# Mutating a minibinder against an IrrE N-terminal-like protein

The target is an IrrE N-terminal-like domain-containing protein from Ruminococcus gnavus, possibly just one domain of it. Its binding site combines an exposed strand with nearby helices and loops.

Target sequence: MEEKEQVEKLVEFAREVSKFLHITTPSIRYKEHGGYGSSWYDPETDTVYIGVEARTRDAYYDIAHEVRHKWQWVTDSDFYYSKYKEVGIVSLEEYRSQISEIDADAFAVLMTAIYLNEVVKLNGYSNKEKENIIRRAMKIAKEYNIKFPFEDYCGMMKITL

Starting binder, 82 residues: MSDELLDRFLRRYARFRPDADPADVVAVAELPSGAVVAQLADGTGVYVADDIAIEYDPDFVPPFPEIRAALDEYLRRDDRRR

Backbone model:
């Protein structure tokens, strides 16, 4: 019972995030990627791949992150992807510094707050990486007229912009 | 498991996987939402609604108690096919 409710809640979230961006909802495939929870969006198959436990909070964050990659592909793939490098080609730090990844993380922070009333702490990110994500989230929030408590969020994260 | 439910699954899933082989479906069940879940012979779990499909590779335990029960019953009753 709880498991099927979680699936339907996840489907609803994917639909709502996609509707927010005015794009169609991509298909989802849970697939183990090298034995760890890597997620990605494949524009050729219009599919979001999720490698984390389906019932975890991370699945929702990852869906929002990857749906934002669909939006990036549909909206301006040259800007977001002409110089994009996969995690296997560059360091994790360099991977996270790319605008497409910063934008997707920033969007996921906002969508998690709006649709799930949850605060994402970005555990495992450096202060510089958190700053980049927060600055991008401020731009996204302004663009979509999203109210988000950035001052309180920065305080919680111990980030001074 | 009903033939109508299997037909509904096949019609929806074909929209997302046109190359899917209907003979690979070993169990189906309906969720309260009206979505259909299925187990495929290769171990893949599938959830389909009109506008989305979710696939679960064999390494992921499908989170559908209904499909697990249907699969267990299918395998128990279908021993003559194997």
């Amino acid at each position: 019972m709880e498991e099927k409710e979680q699936v339907e809640k996840l489907v609803e979230f994917a639909r709502e995030v996609s509707k927010f961006l005015h794009i169609t909802t991509p298909s989802i495939r849970y697939k183990e990627h090298g034995g760890y929870g890597s997620s990605w969006y494949d524009p050729e198959t219009d599919t979001v791949y999720i490698g984390v436990e389906a019932r975890t909070r991370d699945a929702y964050y990852d869906i929002a992150h990857e749906v934002r990659h669909k939006w990036q592909w549909v909206t301006d793939s040259d800007f977001y992807y002409s110089k994009y490098k996969e995690v296997g080609i560059v360091s994790l730090e360099e991977y996270r510094s790319q605008i497409s990844e910063i934008d997707a993380d920033a969007f996921a922070v906002l969508m998690t707050a709006i649709y799930l009333n949850e605060v994402v702490k970005l555990n495992g990110y450096s202060n510089k990486e958190k700053e980049n994500i927060i600055r991008r989230a401020m731009k996204i929030a302004k663009e979509y007229n999203i109210k988000f408590p950035f001052e309180d969020y920065c305080g919680m994260m111990k980030i001074t912009l | 498991m009903s033939d109508e439910l299997l037909d509904r699954f096949l019609r929806r899933y074909a929209r997302f996987r046109p190359d899917a082989d209907p003979a690979d479906v070993v169990a189906v069940a309906e969720l309260p939402s009206g979505a259909v879940v299925a187990q495929l012979a290769d171990g893949t779990g599938v959830y389909v609604a009109d506008d989305i499909a979710i696939e679960y590779d064999p390494d992921f335990v499908p989170p559908f108690p209904e499909i697990r029960a249907a699969l267990d019953e299918y395998l128990r009753r279908d021993d003559r096919r194997r």

Every structure and binding outcome here is computed, and none comes from measurement.

In the starting model, the binder's fourth strand pairs with the target backbone at I28 and Y30. Binder Y47 lies against target V7, E8 and V11, while binder D51 and E55 form salt bridges with target R15 and R29, respectively. All mutations are in the binder, each variant being made from the running best, initially the starting design.

## Variant 1: P62D

Problem: Does P62D give better predicted affinity than the starting design has?

Solution: Yes, far better, and it becomes the running best. The proline in the binder's second helix has no persistent contact. Aspartate forms a backbone hydrogen bond with target E5, and both packs against and hydrogen-bonds to target Q6. Its polar side chain and backbone NH, which proline lacks, plausibly enable this. Elsewhere, binder D57 loses its salt bridge to target R29, but binder D59 escapes the like charge of target E32.

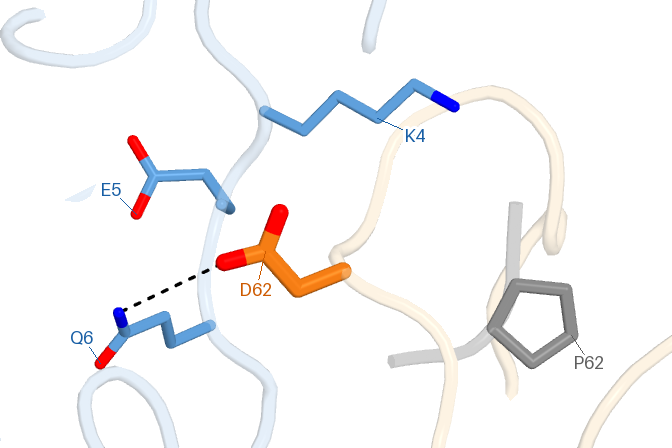
P62D near target K4, E5 and Q6, with the old side chain gray, the new one orange and target residues blue. Each close-up shows one of several predicted models, with close polar atoms joined by dashes; a bond that most other predictions lack is treated as absent in the text.

## Variant 2: F16L/I52N/F60Y

Problem: Suppose someone swaps in F16L/I52N/F60Y. Is that a predicted upgrade for binding?

Solution: No, a large downgrade, with no reliable placement on the target. In the running best, binder I52 packs against target V11, T25 and I28, a largely nonpolar patch that probably suits asparagine poorly. Binder F60 contacts target E5 and V52, and binder F16 grazes target S27. Their separate effects are unknown.

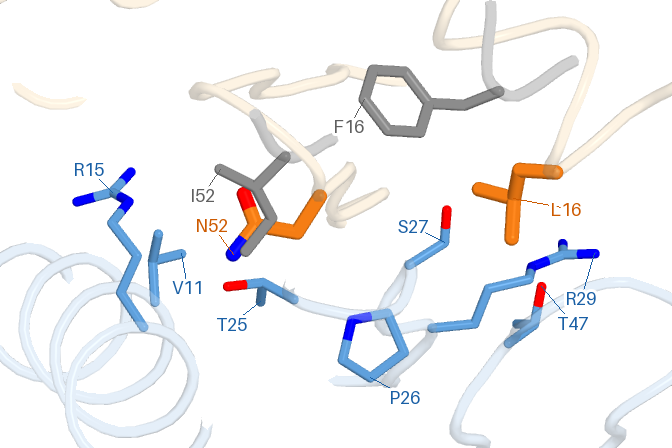
I52N and F16L with target V11, T25 and S27.

## Variant 3: P63L

Problem: Does P63L reduce the binder's predicted affinity?

Solution: Yes, sharply, and the model cannot settle on a complex. The proline, in the binder's second helix, has no lasting contact to lose, so contacts do not explain this result.

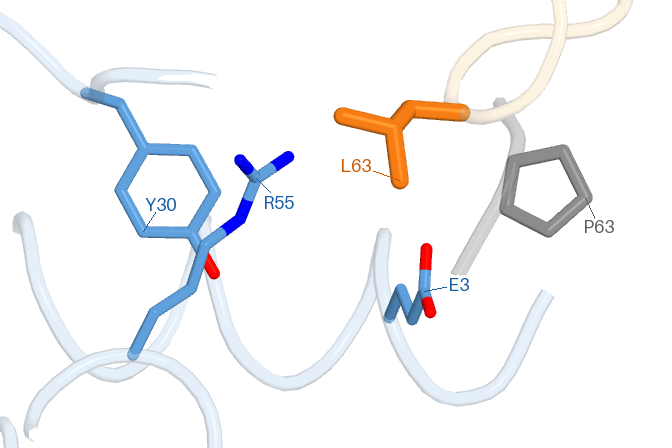
P63L with target E3, Y30 and R55.

## Variant 4: Y56M

Problem: Is the Y56M variant a stronger or weaker predicted binder than the running best?

Solution: Much weaker, with no dependable binding mode. Binder Y56, on the pairing strand, rests against target V7 and Y30. In this arrangement, flexible methionine may be unable to replace the ring's broad surface.

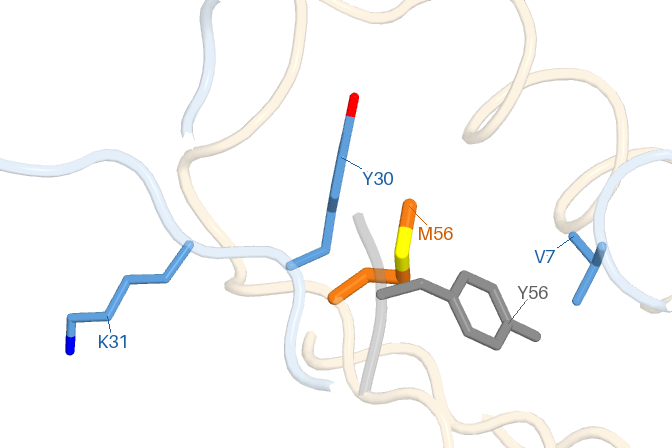
Y56M with target V7, Y30 and K31.

## Variant 5: R17Q/A49P/I52L

Problem: Does R17Q/A49P/I52L enhance modelled binding?

Solution: No, it greatly reduces it, leaving the docking uncertain. Binder R17 normally hydrogen-bonds to target T47, and binder A49 just brushes target R15. Proline could distort the binder's third strand, or leucine's different branching could fit the I52 site badly.

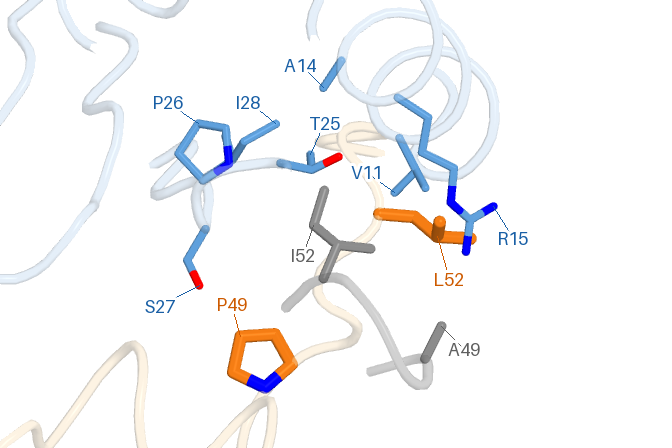
I52L and A49P with target V11, R15 and I28.

## Variant 6: T44I/P63L/R77S

Problem: Is T44I/P63L/R77S predicted to strengthen or weaken binding?

Solution: Strengthen it, so this becomes the running best. The binder shifts, and its new L63 packs against target Y30 and A54, hydrophobic partners suited to leucine. Binder position 44 trades a hydrogen bond to target K31 for a slight touch on target R29, while position 77 makes no regular contact either way. Binder D57 recovers its salt bridge, and binder Y56 leaves target V7. Since P63L alone fares badly, its value seems to depend on one or both companions.

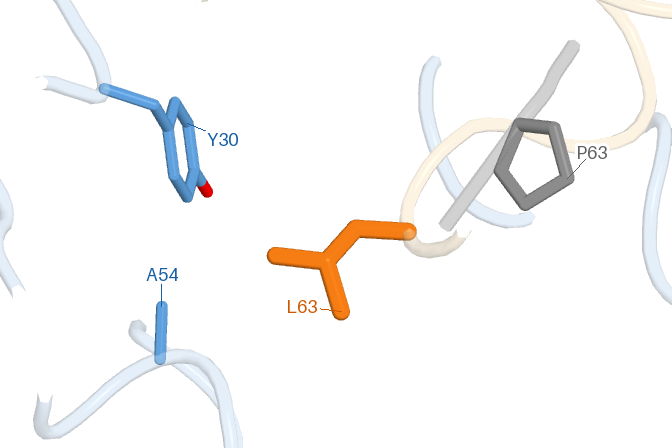
P63L with target Y30 and A54.

## Variant 7: E66F

Problem: Does E66F give better predicted affinity than the running best has?

Solution: No, far poorer, and no convincing complex emerges. Binder E66, in the third helix, packs against target V7 and hydrogen-bonds to its backbone near the start of a helix. Such sites offer free NH groups that welcome a carboxylate. Phenylalanine's ring cannot make that bond, a likely cause of the loss.

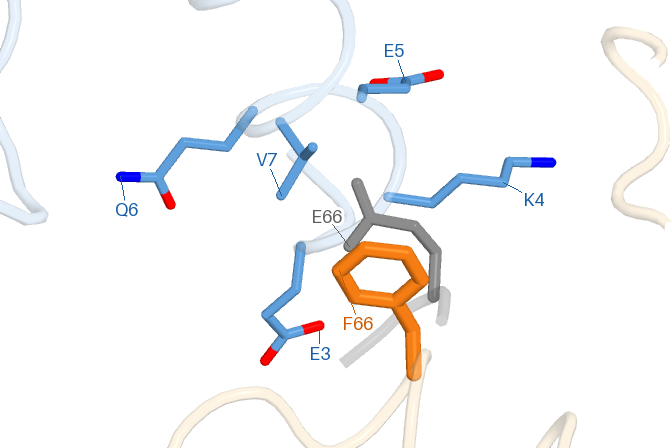
E66F with target E5, Q6 and V7.

## Variant 8: Y47N/D59Q/E66N

Problem: Would swapping in Y47N/D59Q/E66N be an upgrade for predicted binding?

Solution: No, a steep downgrade, with the binder's position unresolved. Asparagine is probably too small to cover the target helix as binder Y47 does, and may lack E66's reach. D59Q removes a charge close to target E32, but also close to the oppositely charged target R55.

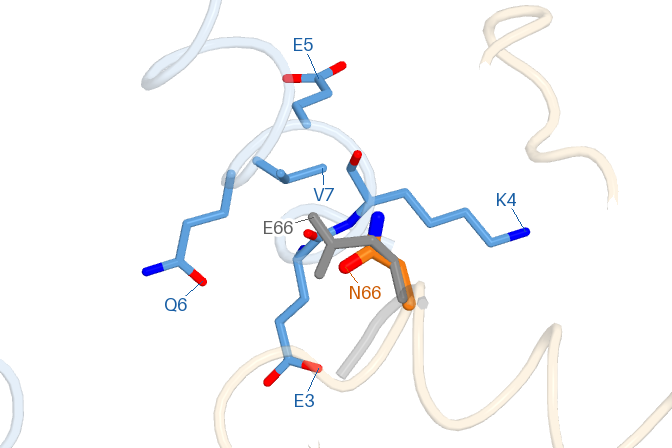
E66N with target E5, Q6 and V7.

## Variant 9: F16H/I44T/F60D

Problem: Does F16H/I44T/F60D lower predicted affinity?

Solution: Yes, greatly, and no trustworthy fit is found. Binder F16 and I44 only skim the target, whereas binder F60 now lies against target Y30, K31, E32, G51 and R55. Aspartate would shrink that contact and put negative charge near target E32, making F60D the leading suspect, though it is not isolated.

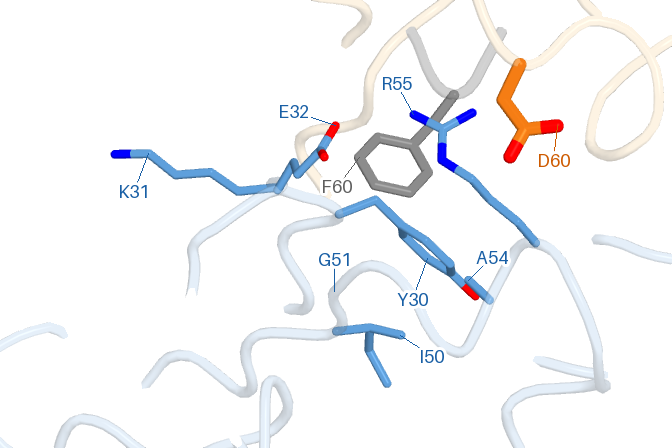
F60D with target Y30, E32 and R55.

## Variant 10: F16W/Y56K/F60M/E66M

Problem: Is F16W/Y56K/F60M/E66M expected to bind more strongly or more weakly than the running best?

Solution: Far more weakly, without a settled orientation. Two binder rings that touch target Y30, Y56 and F60, go at once, and methionine lacks E66's carboxylate. Any of these changes could matter, as could the added bulk at binder position 16.

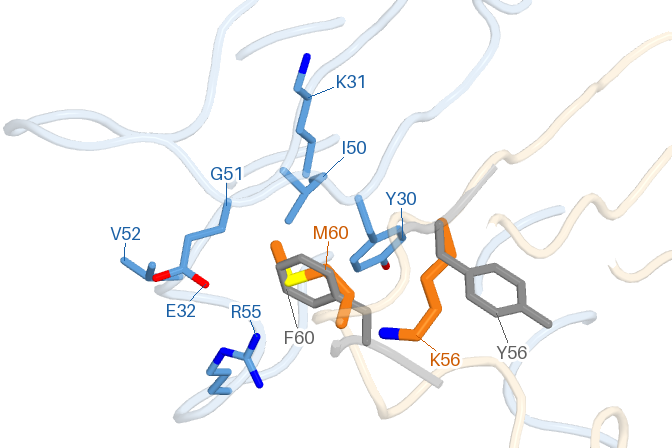
F60M and Y56K with target Y30, K31 and E32.

## Variant 11: A23V/I44T/V61G/F64K

Problem: Does A23V/I44T/V61G/F64K enhance computed binding?

Solution: No, it reduces it severely, and the complex is poorly defined. Binder F64 sits in a loop against target V7 and Y30, where lysine's charge is probably unwelcome. Binder A23 and V61 have no consistent contacts, though glycine could loosen the second helix. I44T also undoes an earlier mutation.

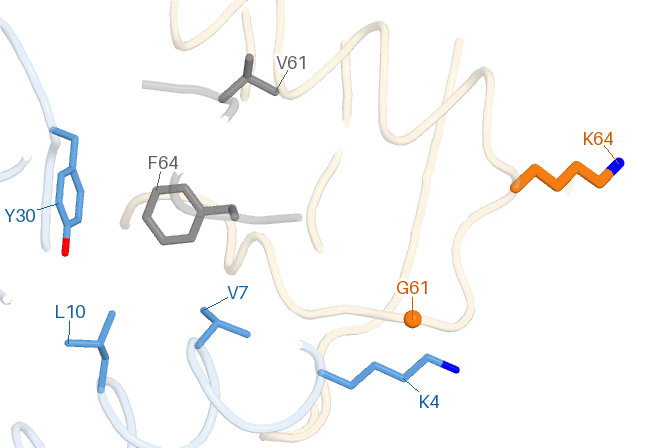
F64K and V61G with target V7, L10 and Y30.

## Variant 12: I52A/F64M/P65V/E66D

Problem: Is I52A/F64M/P65V/E66D predicted to strengthen or weaken binding?

Solution: Weaken it greatly, with no credible docking. Alanine offers less surface to target V11 and I28, methionine removes the ring beside target V7, and aspartate keeps E66's charge with less reach. Binder P65 hardly meets target Q6. The loss cannot be assigned to one mutation.

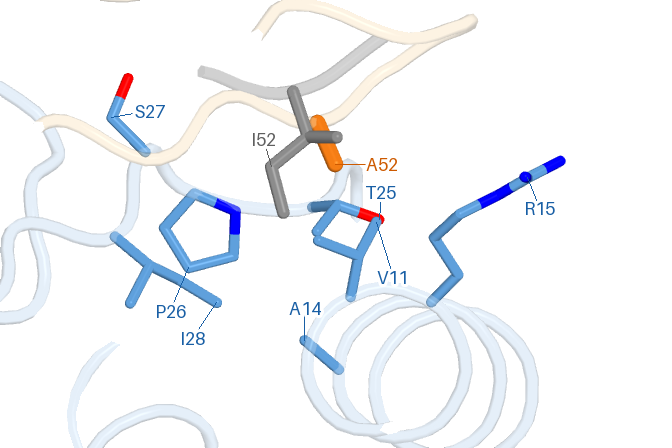
I52A with target V11, T25 and I28.

## Variant 13: Y47I/D59E/L63I/F64P

Problem: Does Y47I/D59E/L63I/F64P improve on the running best's predicted affinity?

Solution: No, it is far poorer, and the model is unsure where the binder goes. Isoleucine lacks the hydroxyl with which binder Y47 can bond to target E8. L63I and F64P reshape the binder's packing on target Y30, while D59E only lengthens an acid. Hydrophobic character alone may not suffice here.

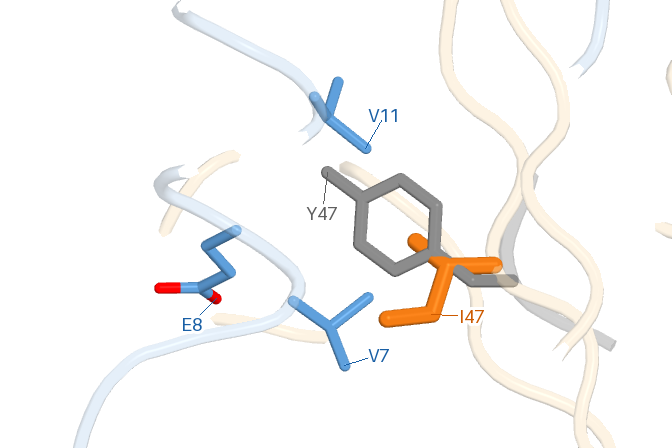
Y47I with target V7, E8 and V11.

## Variant 14: S33N/I44Y/Y47N/A49Y

Problem: Suppose someone introduces S33N/I44Y/Y47N/A49Y. Is modelled binding upgraded?

Solution: No, it is heavily downgraded, and no clear arrangement appears. Binder S33 and Y47 both hydrogen-bond to target E8, and both are replaced. The new tyrosines might also crowd the binder's third strand against target R29 and R15.

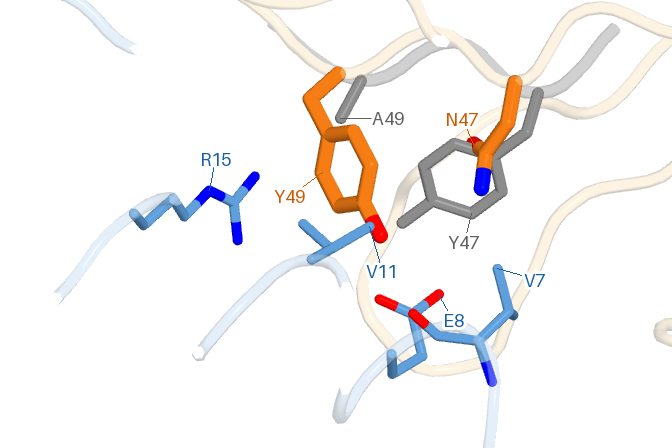
Y47N and A49Y with target E8, V11 and R15.

## Variant 15: D51W/Y56L/F64Y/P65E

Problem: Does D51W/Y56L/F64Y/P65E reduce expected affinity?

Solution: Yes, substantially, leaving the binding geometry in doubt. Tryptophan cannot keep binder D51's salt bridge to target R15. That is one plausible cause, but Y56L and F64Y also alter residues touching target Y30, and P65E adds charge near target Q6.

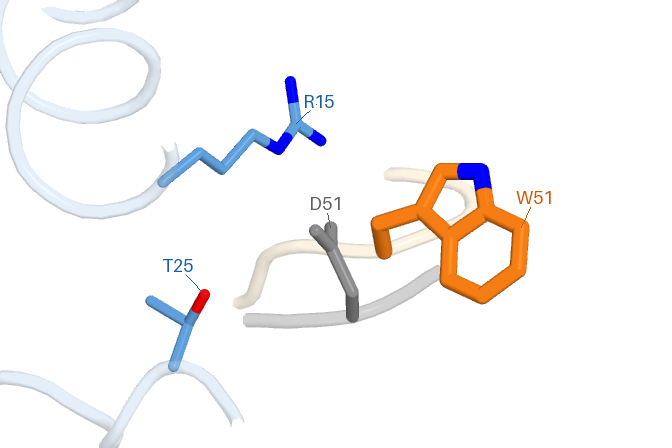
D51W with target R15 and T25.

## Variant 16: E4D/E30Q/G45A/Y56M

Problem: Is E4D/E30Q/G45A/Y56M a stronger or weaker predicted binder than the running best?

Solution: Stronger, and it takes over as the running best. Binder M56 packs against target Y30 as the tyrosine did, and the other mutated positions stay without persistent contacts. New packing joins binder P32 to target E5, binder I54 to target I28, and binder F64 to target Q6. Y56M may be tolerated now because position 56 no longer touches target V7, or because of its companions. No single mutation can be credited.

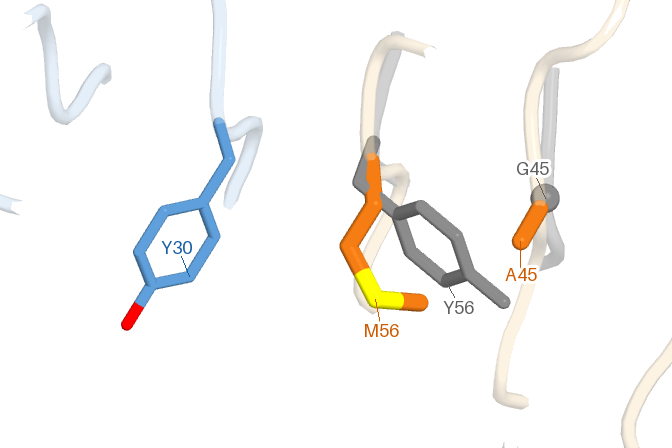
Y56M and G45A with target Y30.

## Variant 17: A53L

Problem: Does A53L enhance predicted binding?

Solution: No, it is about unaltered, so the running best stays. Leucine keeps the backbone pairing with target I28 and exchanges a hydrogen bond to target S27 for packing against it. Binder I52 and E55 lose their packing on target I28 and R29, respectively, so gains and losses may cancel.

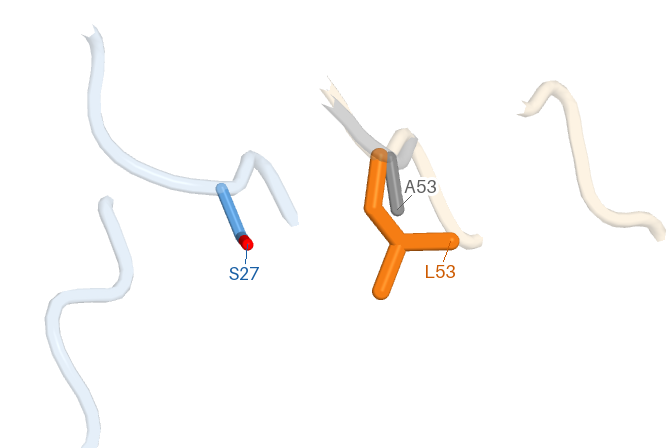
A53L with target S27.

## What the predictions favor

The overall best is variant 16, carrying E4D/E30Q/T44I/G45A/Y56M/P62D/P63L/R77S. Its interface is modelled with confidence, and its predicted binding is far better than the starting design's.

Final sequence: MSDDLLDRFLRRYARFRPDADPADVVAVAQLPSGAVVAQLADGIAVYVADDIAIEMDPDFVDLFPEIRAALDEYLRSDDRRR

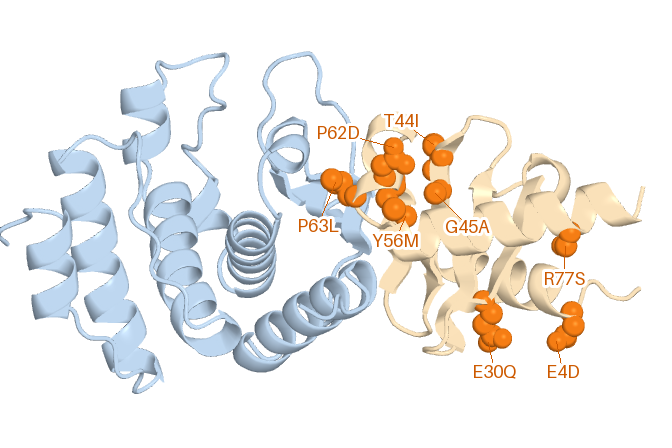
The final complex, with the target pale blue, the binder pale orange and side chains that differ from the start as orange spheres.

The predictions favor a binder strand, positions 53 to 57, paired with the target backbone at I28 and Y30. Hydrophobic binder side chains surround it: I52 covers target V11 and I28, while I54, M56, F60, L63 and F64 gather around target Y30. Binder Y47, F64 and I67 cover target V7.

Polar groups complete the fit. Binder S33 and Y47 hydrogen-bond to target E8, and binder E66 reaches the backbone of target Q6 and V7. Binder acids meet target arginines: D51 with R15, E55 and D57 with R29, and D59 with R55. P62D brings a large predicted gain, although its direct contacts do not persist in the final model.

The predictions argue against phenylalanine at binder position 66 and, less directly because those mutations come in groups, against replacing Y47, D51, I52, F60 or F64. Leucine at 53 adds no clear benefit. Leucine at 63 and methionine at 56 are favored only in context: each fares badly alone on an earlier design, yet belongs to the best one.